Interface mutations in a minibinder against beta-hydroxyacyl-ACP dehydratase

The starting design is a 92-residue minibinder that rests its first helix and one face of its beta sheet against a largely hydrophobic surface of the target, beta-hydroxyacyl-ACP dehydratase from Bacillaceae. All structures and binding outcomes described here are computational estimates, and none has been measured.

Target sequence: MIDIQSVLPHRYPFLLIDQVVCKEELTYAKGIKLVSRGDWFMNRNEENPKMPEVLILEAIGQLGAFVLPEKEKSLGLLSGVRNVRFFHSVHPGDQLDLEFEIIKLRSQAFKGRGTASVNGLKVAEVEEITVSYLRS

Starting binder sequence: MKIFLIGSNEPYEGVEVRDSLAAIMDDLLDEDGVFVFIFNILTDDGNRYIIELFSVKDGEPKGMKSIDKEFKTLKDAVKFAKENEEEFKKKN

Here is the predicted structure of the unmutated complex.
């Protein structure tokens, strides 16, 4: 079982990955976010709140940190996105299935592509996402 | 009202540049209020800026709300945020 907190510095309430399902070093990772009405980012004044799209992107970026070797442990920071598409809203009760695949590795950052799905239906995709992993 | 910029390092008066959303949000839990996050997203058609509102009360995050507008420049996004400051505070 992957210890998420040994890889990411994020903690509640800003850790957006509940589980890393599987990974292959320098290739890809898959993970899960269980979306709850009790999540801090849900607007409780709305009858049918939704997960903010930027937090879906953040979750994909956080998942990307698990593709790196352990010697590259540092804060994985979303530093750029390109060709983002959102197809459907994400609501309480949804299981958000996250995927991240490496495209290019650089000395202080990596680029990948990612998706988020609910019940097999794609809700978001990012053609290119840049995650920085060194403190400056 | 504090305004943060993520995804760009362009200096702008009254805007604090930050590397990540999560690092900033954790630091903000010590202060009640509404905070403005401006995200710079690079598209094939150029830069886009979007606004997210983050609310904190009694040491806990109370929500995040997306503004249903995009901006082509940081200047326009900041102007919109400043012009709507009272409205943002009333709805949070």
């Amino acid at each position: 079982m992957i210890d998420i907190q040994s890889v990411l510095p994020h903690r509640y309430p800003f850790l957006l990955i509940d589980q890393v399902v599987c990974k292959e070093e320098l290739t890809y990772a898959k993970g899960i976010k269980l979306v709850s009405r009790g999540d801090w980012f849900m607007n409780r004044n709305e009858e049918n709140p939704k997960m903010p799209e930027v937090l879906i992107l953040e979750a994909i970026g956080q998942l990307g940190a698990f593709v790196l070797p352990e010697k590259e442990k540092s804060l994985g920071l979303l530093s750029g996105v390109r060709n983002v598409r959102f197809f459907h809203s994400v609501h309480p009760g949804d299981q958000l299935d996250l995927e991240f695949e490496i495209i290019k590795l650089r000395s202080q950052a990596f680029k990948g592509r990612g998706t988020a799905s609910v019940n097999g239906l794609k809700v978001a995709e990012v053609e290119e996402i840049t995650v920085s992993y060194l403190r400056s | 009202m504090k305004i943060f910029l993520i995804g760009s390092n362009e200096p702008y008066e009254g805007v604090e540049v930050r590397d990540s959303l999560a690092a900033i949000m954790d630091d903000l839990l010590d202060e009640d209020g509404v905070f403005v996050f401006i995200f710079n997203i690079l598209t094939d058609d150029g830069n886009r800026y979007i606004i997210e509102l983050f609310s904190v009360k009694d040491g806990e995050p109370k929500g995040m709300k997306s503004i249903d507008k995009e901006f082509k420049t940081l200047k326009d996004a900041v102007k919109f945020a400043k012009e709507n400051e009272e409205e943002f505070k009333k709805k949070n």

In the starting model, binder residues M25, D26 and L29 of helix 1 gather around target F14, with M25 also reaching target W40 and L29 target P13. From the binder's sheet, F39 on strand 2 and E52 on strand 3 meet target V54, while F54 on strand 3 lies against target F14 and W40. Strand 4 supplies P61, beside target P13 and W40, and M64, among target W40, F41, P52, V54 and L55. Binder S20 and I41 touch target L77 and V81, respectively. Mutations always refer to the binder, and each design is built on and compared with the running best, initially the starting design.

L42D, on strand 2, leaves predicted affinity about where it was. The leucine only grazes target R82 and N83, whereas the aspartate forms a salt bridge with R82 and its backbone hydrogen bonds to the backbone of target N83 and V84. Elsewhere, binder M64 gains a backbone hydrogen bond with target F41, and binder F54 loses contact with target F14. The gains may be offset by that loss and by the cost of desolvating a charge. The mutation is not kept.

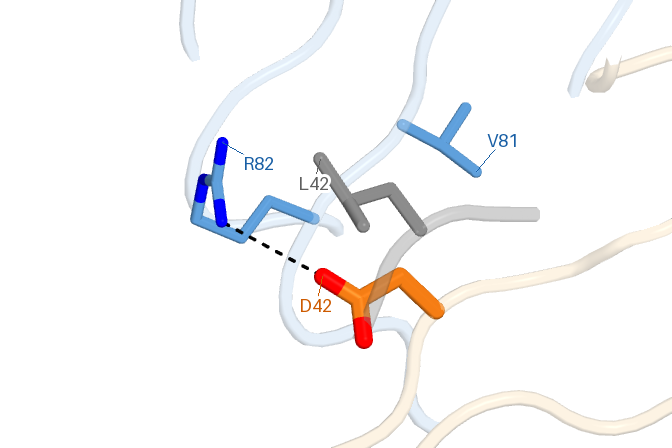
L42D beside target V81 and R82, with the old side chain in gray, the new one in orange and target residues in blue. Each close-up shows one of several predicted models, with close polar atoms joined by dashes; the text goes by what most predictions agree on, which may be fewer bonds.

D26I/I41Y/M64I is predicted to weaken binding. The original residues touch target F14, V81 and the pocket around W40, respectively, but the mutant cannot be placed reliably on the target. A beta-branched isoleucine may fit that pocket less well than a flexible methionine, although any of the three mutations could be responsible.

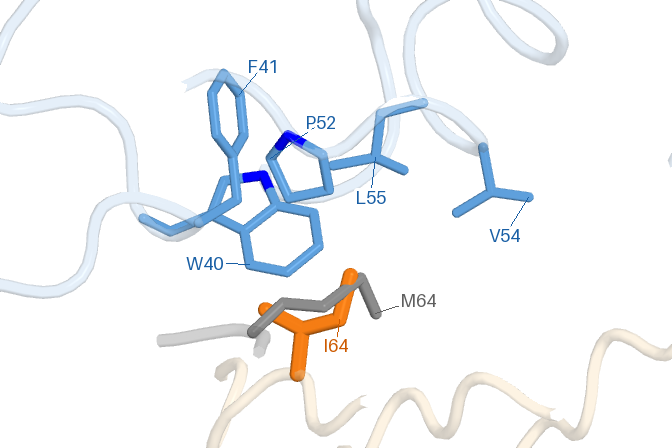
M64I with target W40, F41, P52, V54 and L55.

With S20W, the design is about as likely to bind as the running best, by the model. This loop position exchanges its contact with target L77 for packing against target E58, G61, L78 and I129. The contacts do not explain why the broader footprint brings no benefit, and the serine stays.

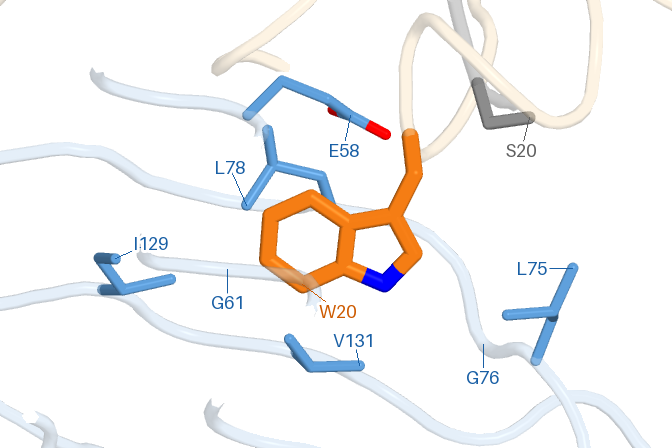
S20W near target E58, G61, L78 and I129.

Predicted affinity falls with G7S/D44W/P61F. Binder G7 and D44 lie in loops with no lasting contact, so P61, against target P13 and W40, is the only interface residue changed. Phenylalanine could crowd that spot or remove a useful backbone restraint, but there is no dependable model of the mutant complex, and the loop mutations may also contribute.

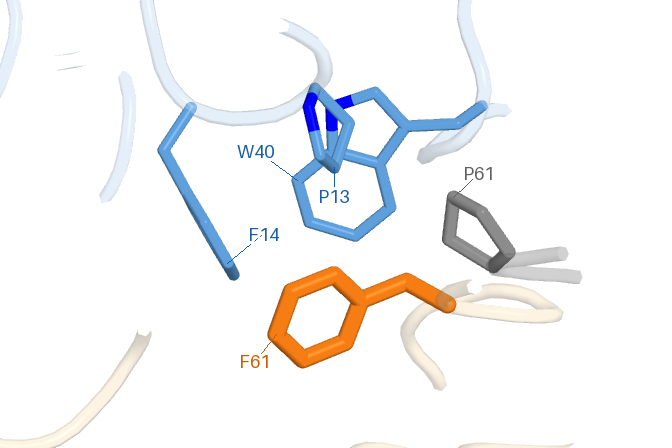
P61F with target P13, F14 and W40.

D19K is predicted to be harmless, though it offers no gain. The aspartate, in a loop, only brushes target L78. The lysine lies against target L77 while binder S20 loses its own contact there, so one residue appears simply to take over from its neighbor. The starting design remains the running best.

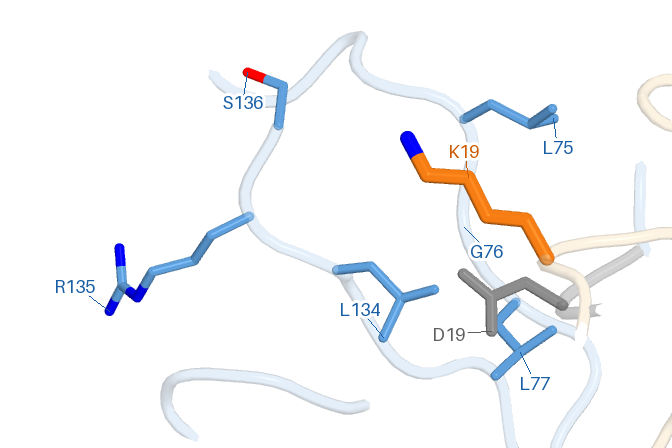
D19K near target L75, G76, L77 and R135.

M64F makes the design less likely to bind, by the model. The methionine sits among target W40, F41, P52, V54 and L55, and with phenylalanine in its place no well-defined complex emerges. Both residues are hydrophobic, which suggests that shape matters here: a slender, flexible chain can follow a pocket that a rigid ring cannot.

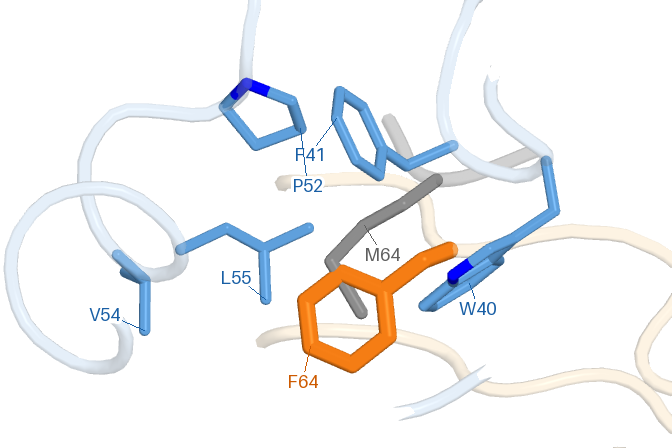
M64F among target W40, F41, P52, V54 and L55.

L29K/E52K/M64Q is predicted to weaken binding greatly. The replaced residues cover target P13 and F14, V54 and the W40 pocket, and the mutant's position on the target is uncertain. Lysine at binder position 29 and glutamine at 64 would put charged or polar groups against nonpolar surfaces, a plausible penalty that cannot be separated from the charge reversal at 52.

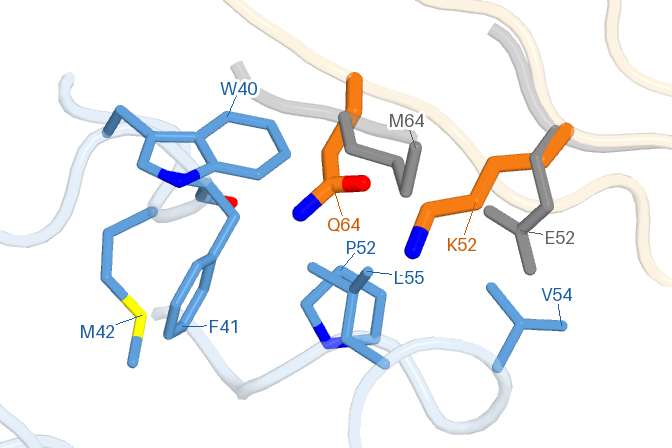
M64Q and E52K, laid onto the earlier design's pose, with target W40, F41, P52, V54 and L55.

The combination M25L/L29K/G63L is expected to be harmful. Binder M25 and L29 together cover target P13, F14 and W40, while G63 on strand 4 lightly touches target W40 and F41. No trustworthy pose shows the new contacts. Poorer hydrophobic packing from helix 1 is one possible cause, and a lack of room for leucine at position 63 is another.

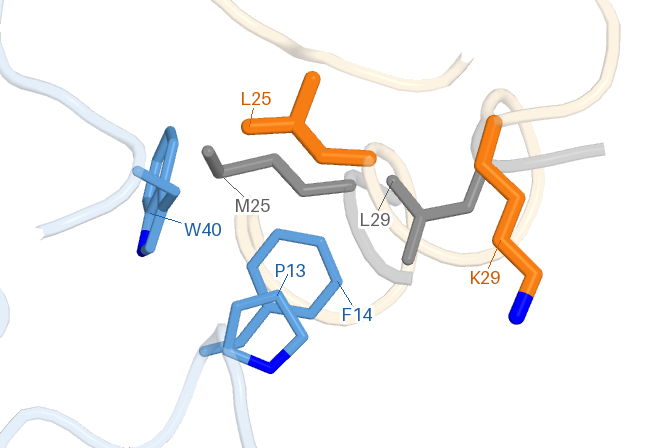
M25L and L29K with target P13, F14 and W40.

With F39L, predicted affinity rises sharply. The phenylalanine on strand 2 touches only target V54, whereas the leucine packs against target E53, V54 and F86. Nearby, binder I41 now meets target F86, L42 meets target R85 and I50 meets target E53, although S20 leaves target L77. A smaller side chain making wider contact suggests that the ring had held the sheet away from the target and that leucine lets it settle. This design becomes the running best.

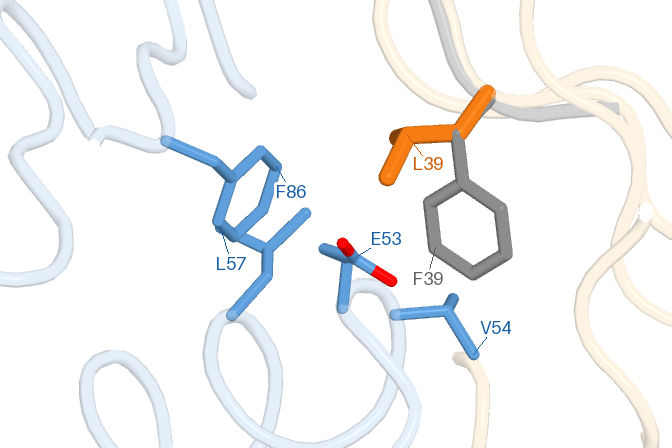
F39L, with the old binder laid onto the new pose, beside target E53, V54, L57 and F86.

Adding L39V/E52K/K65M is predicted to be very harmful. In the running best, binder L39 fits against target E53, V54 and F86, and binder E52 hydrogen bonds to the backbone of target E53 and V54, while K65 hardly reaches target N43. The mutant has no reliable docked arrangement. Lysine might seem a good partner for the acidic target E53, but it cannot accept hydrogen bonds as glutamate does, and valine may be too short to replace leucine.

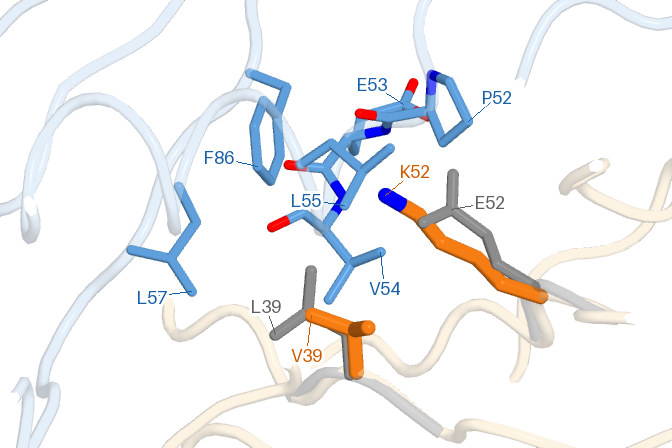
E52K and L39V, laid onto the earlier design's pose, with target P52, E53, V54 and F86.

A23E/L42P/E52D leaves the design far less likely to bind, by the model. Binder A23 has no stable contact, but L42 lies against target N83 and R85 and pairs its backbone with that of target V84. Proline lacks an amide hydrogen and tends to disrupt strand pairing, and aspartate at 52 may fall short of the target backbone that glutamate reaches. Both explanations are tentative, since the complex is not modelled with confidence.

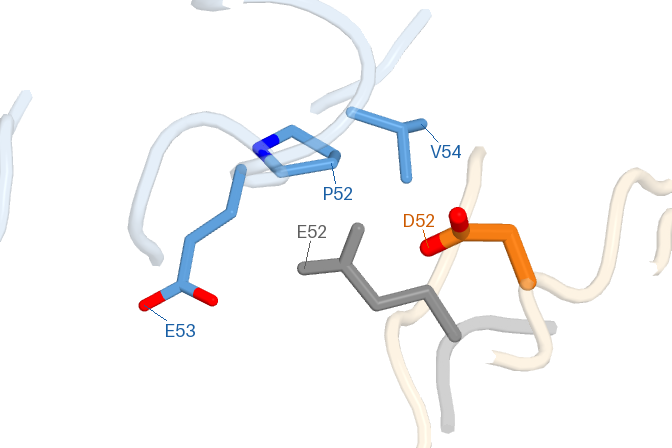
E52D with target P52, E53 and V54.

D26Q/I41R/E52Y is predicted to strengthen binding. Binder Q26 keeps the contact with target F14, and R41 still touches target F86 while adding a salt bridge to target E53. Binder Y52 packs against target P52 and V54 and retains a hydrogen bond to the backbone of E53, without placing a negative charge beside it. Binder I6 and P61 gain contacts with target V54 and F14, respectively, while I50 and M64 lose theirs with target E53 and F41. Better charge matching around target E53 is a reasonable explanation, though no single mutation can be credited. All three are carried forward with F39L in the new running best.

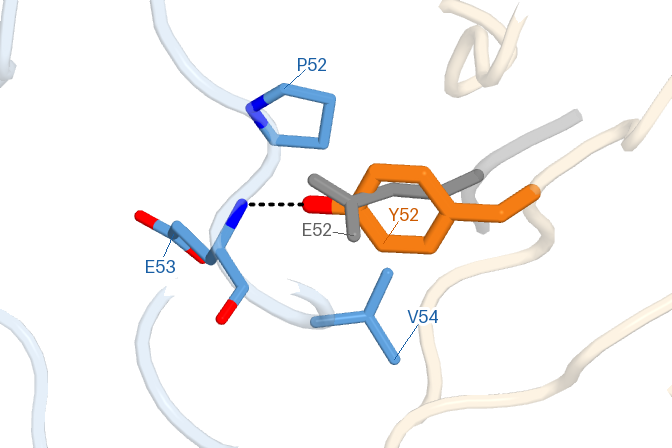
E52Y with target P52, E53 and V54.

L42E lowers predicted affinity. Glutamate keeps the contact with target N83 and the backbone bond to V84, but trades packing against target R85 for a salt bridge, and binder L21 loses its backbone hydrogen bond to target E58. Binder D44 already pairs with R85, so a second acid may add less than the leucine's packing did. The earlier tolerance of L42D may reflect a design in which the leucine had little contact to lose.

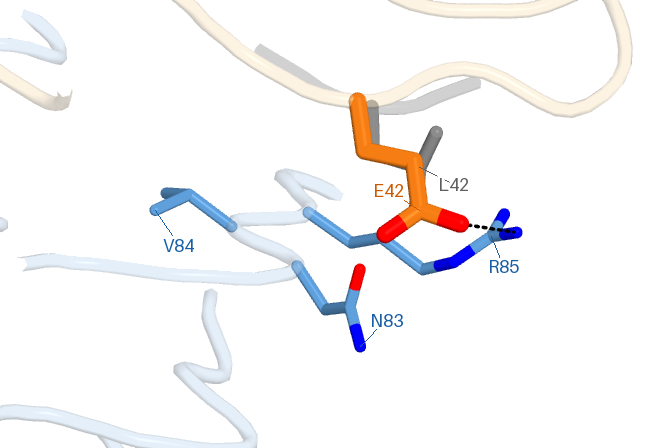
L42E beside target N83, V84 and R85.

M64F, now made on the updated running best, is predicted to weaken binding severely. The ring touches target W40, V54 and L55 but misses P52, which methionine reaches, and binder A22 gains packing against target E58. These modest changes hardly explain so large an effect, but the result again suggests that the pocket suits a flexible chain better than a ring.

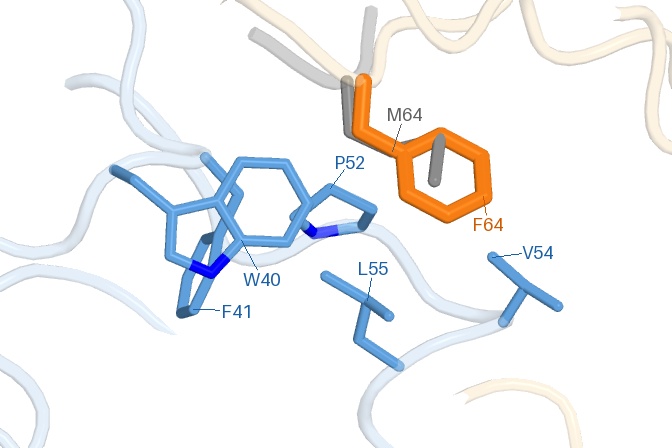
M64F surrounded by target W40, F41, P52, V54 and L55.

For L39V/T43G/K65Q, predicted affinity falls steeply. Valine retains target V54 but loses E53 and F86, and glycine gives up the threonine's faint contact with target R85. Binder I6 also leaves target V54, and the salt bridge from binder D44 to target R85 disappears. A new hydrogen bond and packing between binder Q65 and target N43 evidently do not compensate. Valine probably underfills the site, while glycine may loosen the loop that carries D44.

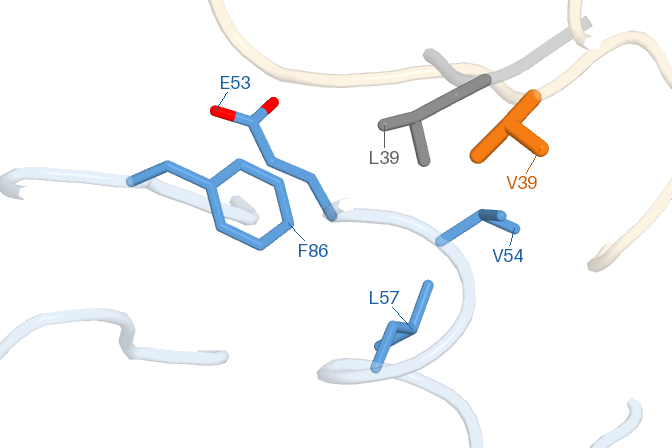
L39V with target E53, V54, L57 and F86.

The model rates A22P/L42F/D44S as strongly harmful. Binder A22, in helix 1, touches target H10 and makes a backbone hydrogen bond to target E58. Proline touches both but, having no amide hydrogen, loses the bond, and neighboring L21 loses its own bond to E58 and its packing against target V54. Serine at 44 drops the salt bridge with target R85, whereas phenylalanine at 42 preserves the leucine's contacts. This points toward A22P and D44S, without isolating either.

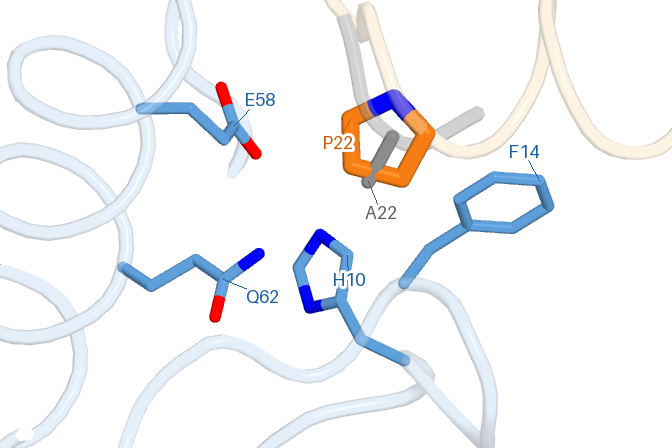
A22P with target H10, F14, E58 and Q62.

A22S/R41I/L42E is expected to weaken binding. Serine adds hydrogen bonds to target E58, Q62 and the backbone of F14, but isoleucine at 41 touches target V84 in place of F86 and cannot form the salt bridge with target E53. The binder shifts, so that E42 pairs with the backbone of target V81 and N83 instead of V84, and G7 with that of target L78. Binder I6, L21 and M25 lose interactions with target V54, E58 and L55, respectively. The new hydrogen bonds apparently do not make up for the arrangement they replace.

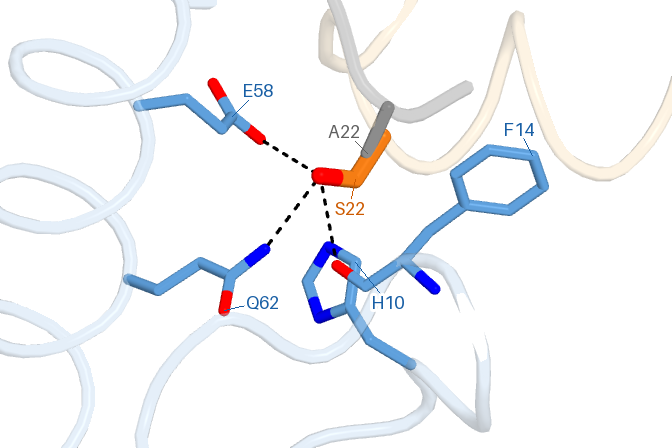
A22S with target H10, F14, E58 and Q62.

The best design overall carries D26Q/F39L/I41R/E52Y. Its interface is modelled with confidence, and it is predicted to bind far better than the starting design.

Final binder sequence: MKIFLIGSNEPYEGVEVRDSLAAIMQDLLDEDGVFVFILNRLTDDGNRYIIYLFSVKDGEPKGMKSIDKEFKTLKDAVKFAKENEEEFKKKN

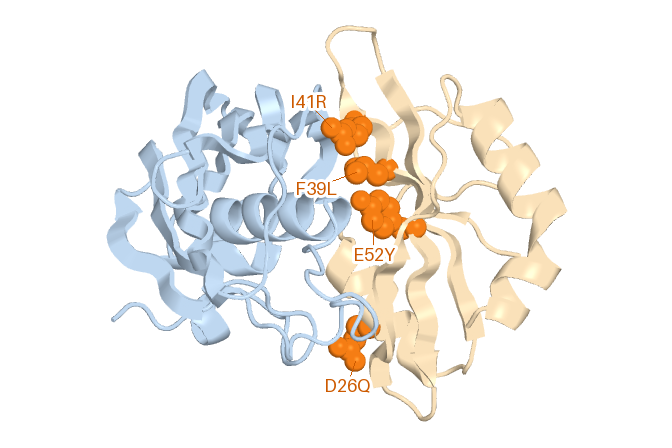
The whole final complex, with the target in pale blue, the binder in pale orange and the side chains that differ from the start as orange spheres.

The predictions favor a binder that covers this target's hydrophobic surface with side chains of closely matched size. The clearest evidence is for leucine at binder position 39, against target E53, V54 and F86, and methionine at 64, among target W40, P52, V54 and L55. Phenylalanine is disfavored at both, and designs with valine at 39, or isoleucine or glutamine at 64, also fare poorly, although they carry other mutations. Binder M25, L29, F54 and P61 supply nonpolar cover for target P13, F14 and W40.

Around that core, the predictions favor a positive R41 and a neutral, hydrogen-bonding Y52 on the binder near target E53, assessed together with Q26. The favored arrangement also keeps binder L42 packed against target N83 and R85 and paired with the backbone of V84, binder D44 bridged to target R85, and the backbone of binder L21 and A22 bonded to target E58. Proline at binder positions 22 and 42, and lysine at 29 and 52, appear only in designs predicted to bind less well and are best avoided. Extra bulk at position 20 brings no predicted gain, and an added salt bridge or hydrogen bond is not expected to help reliably when it displaces good packing.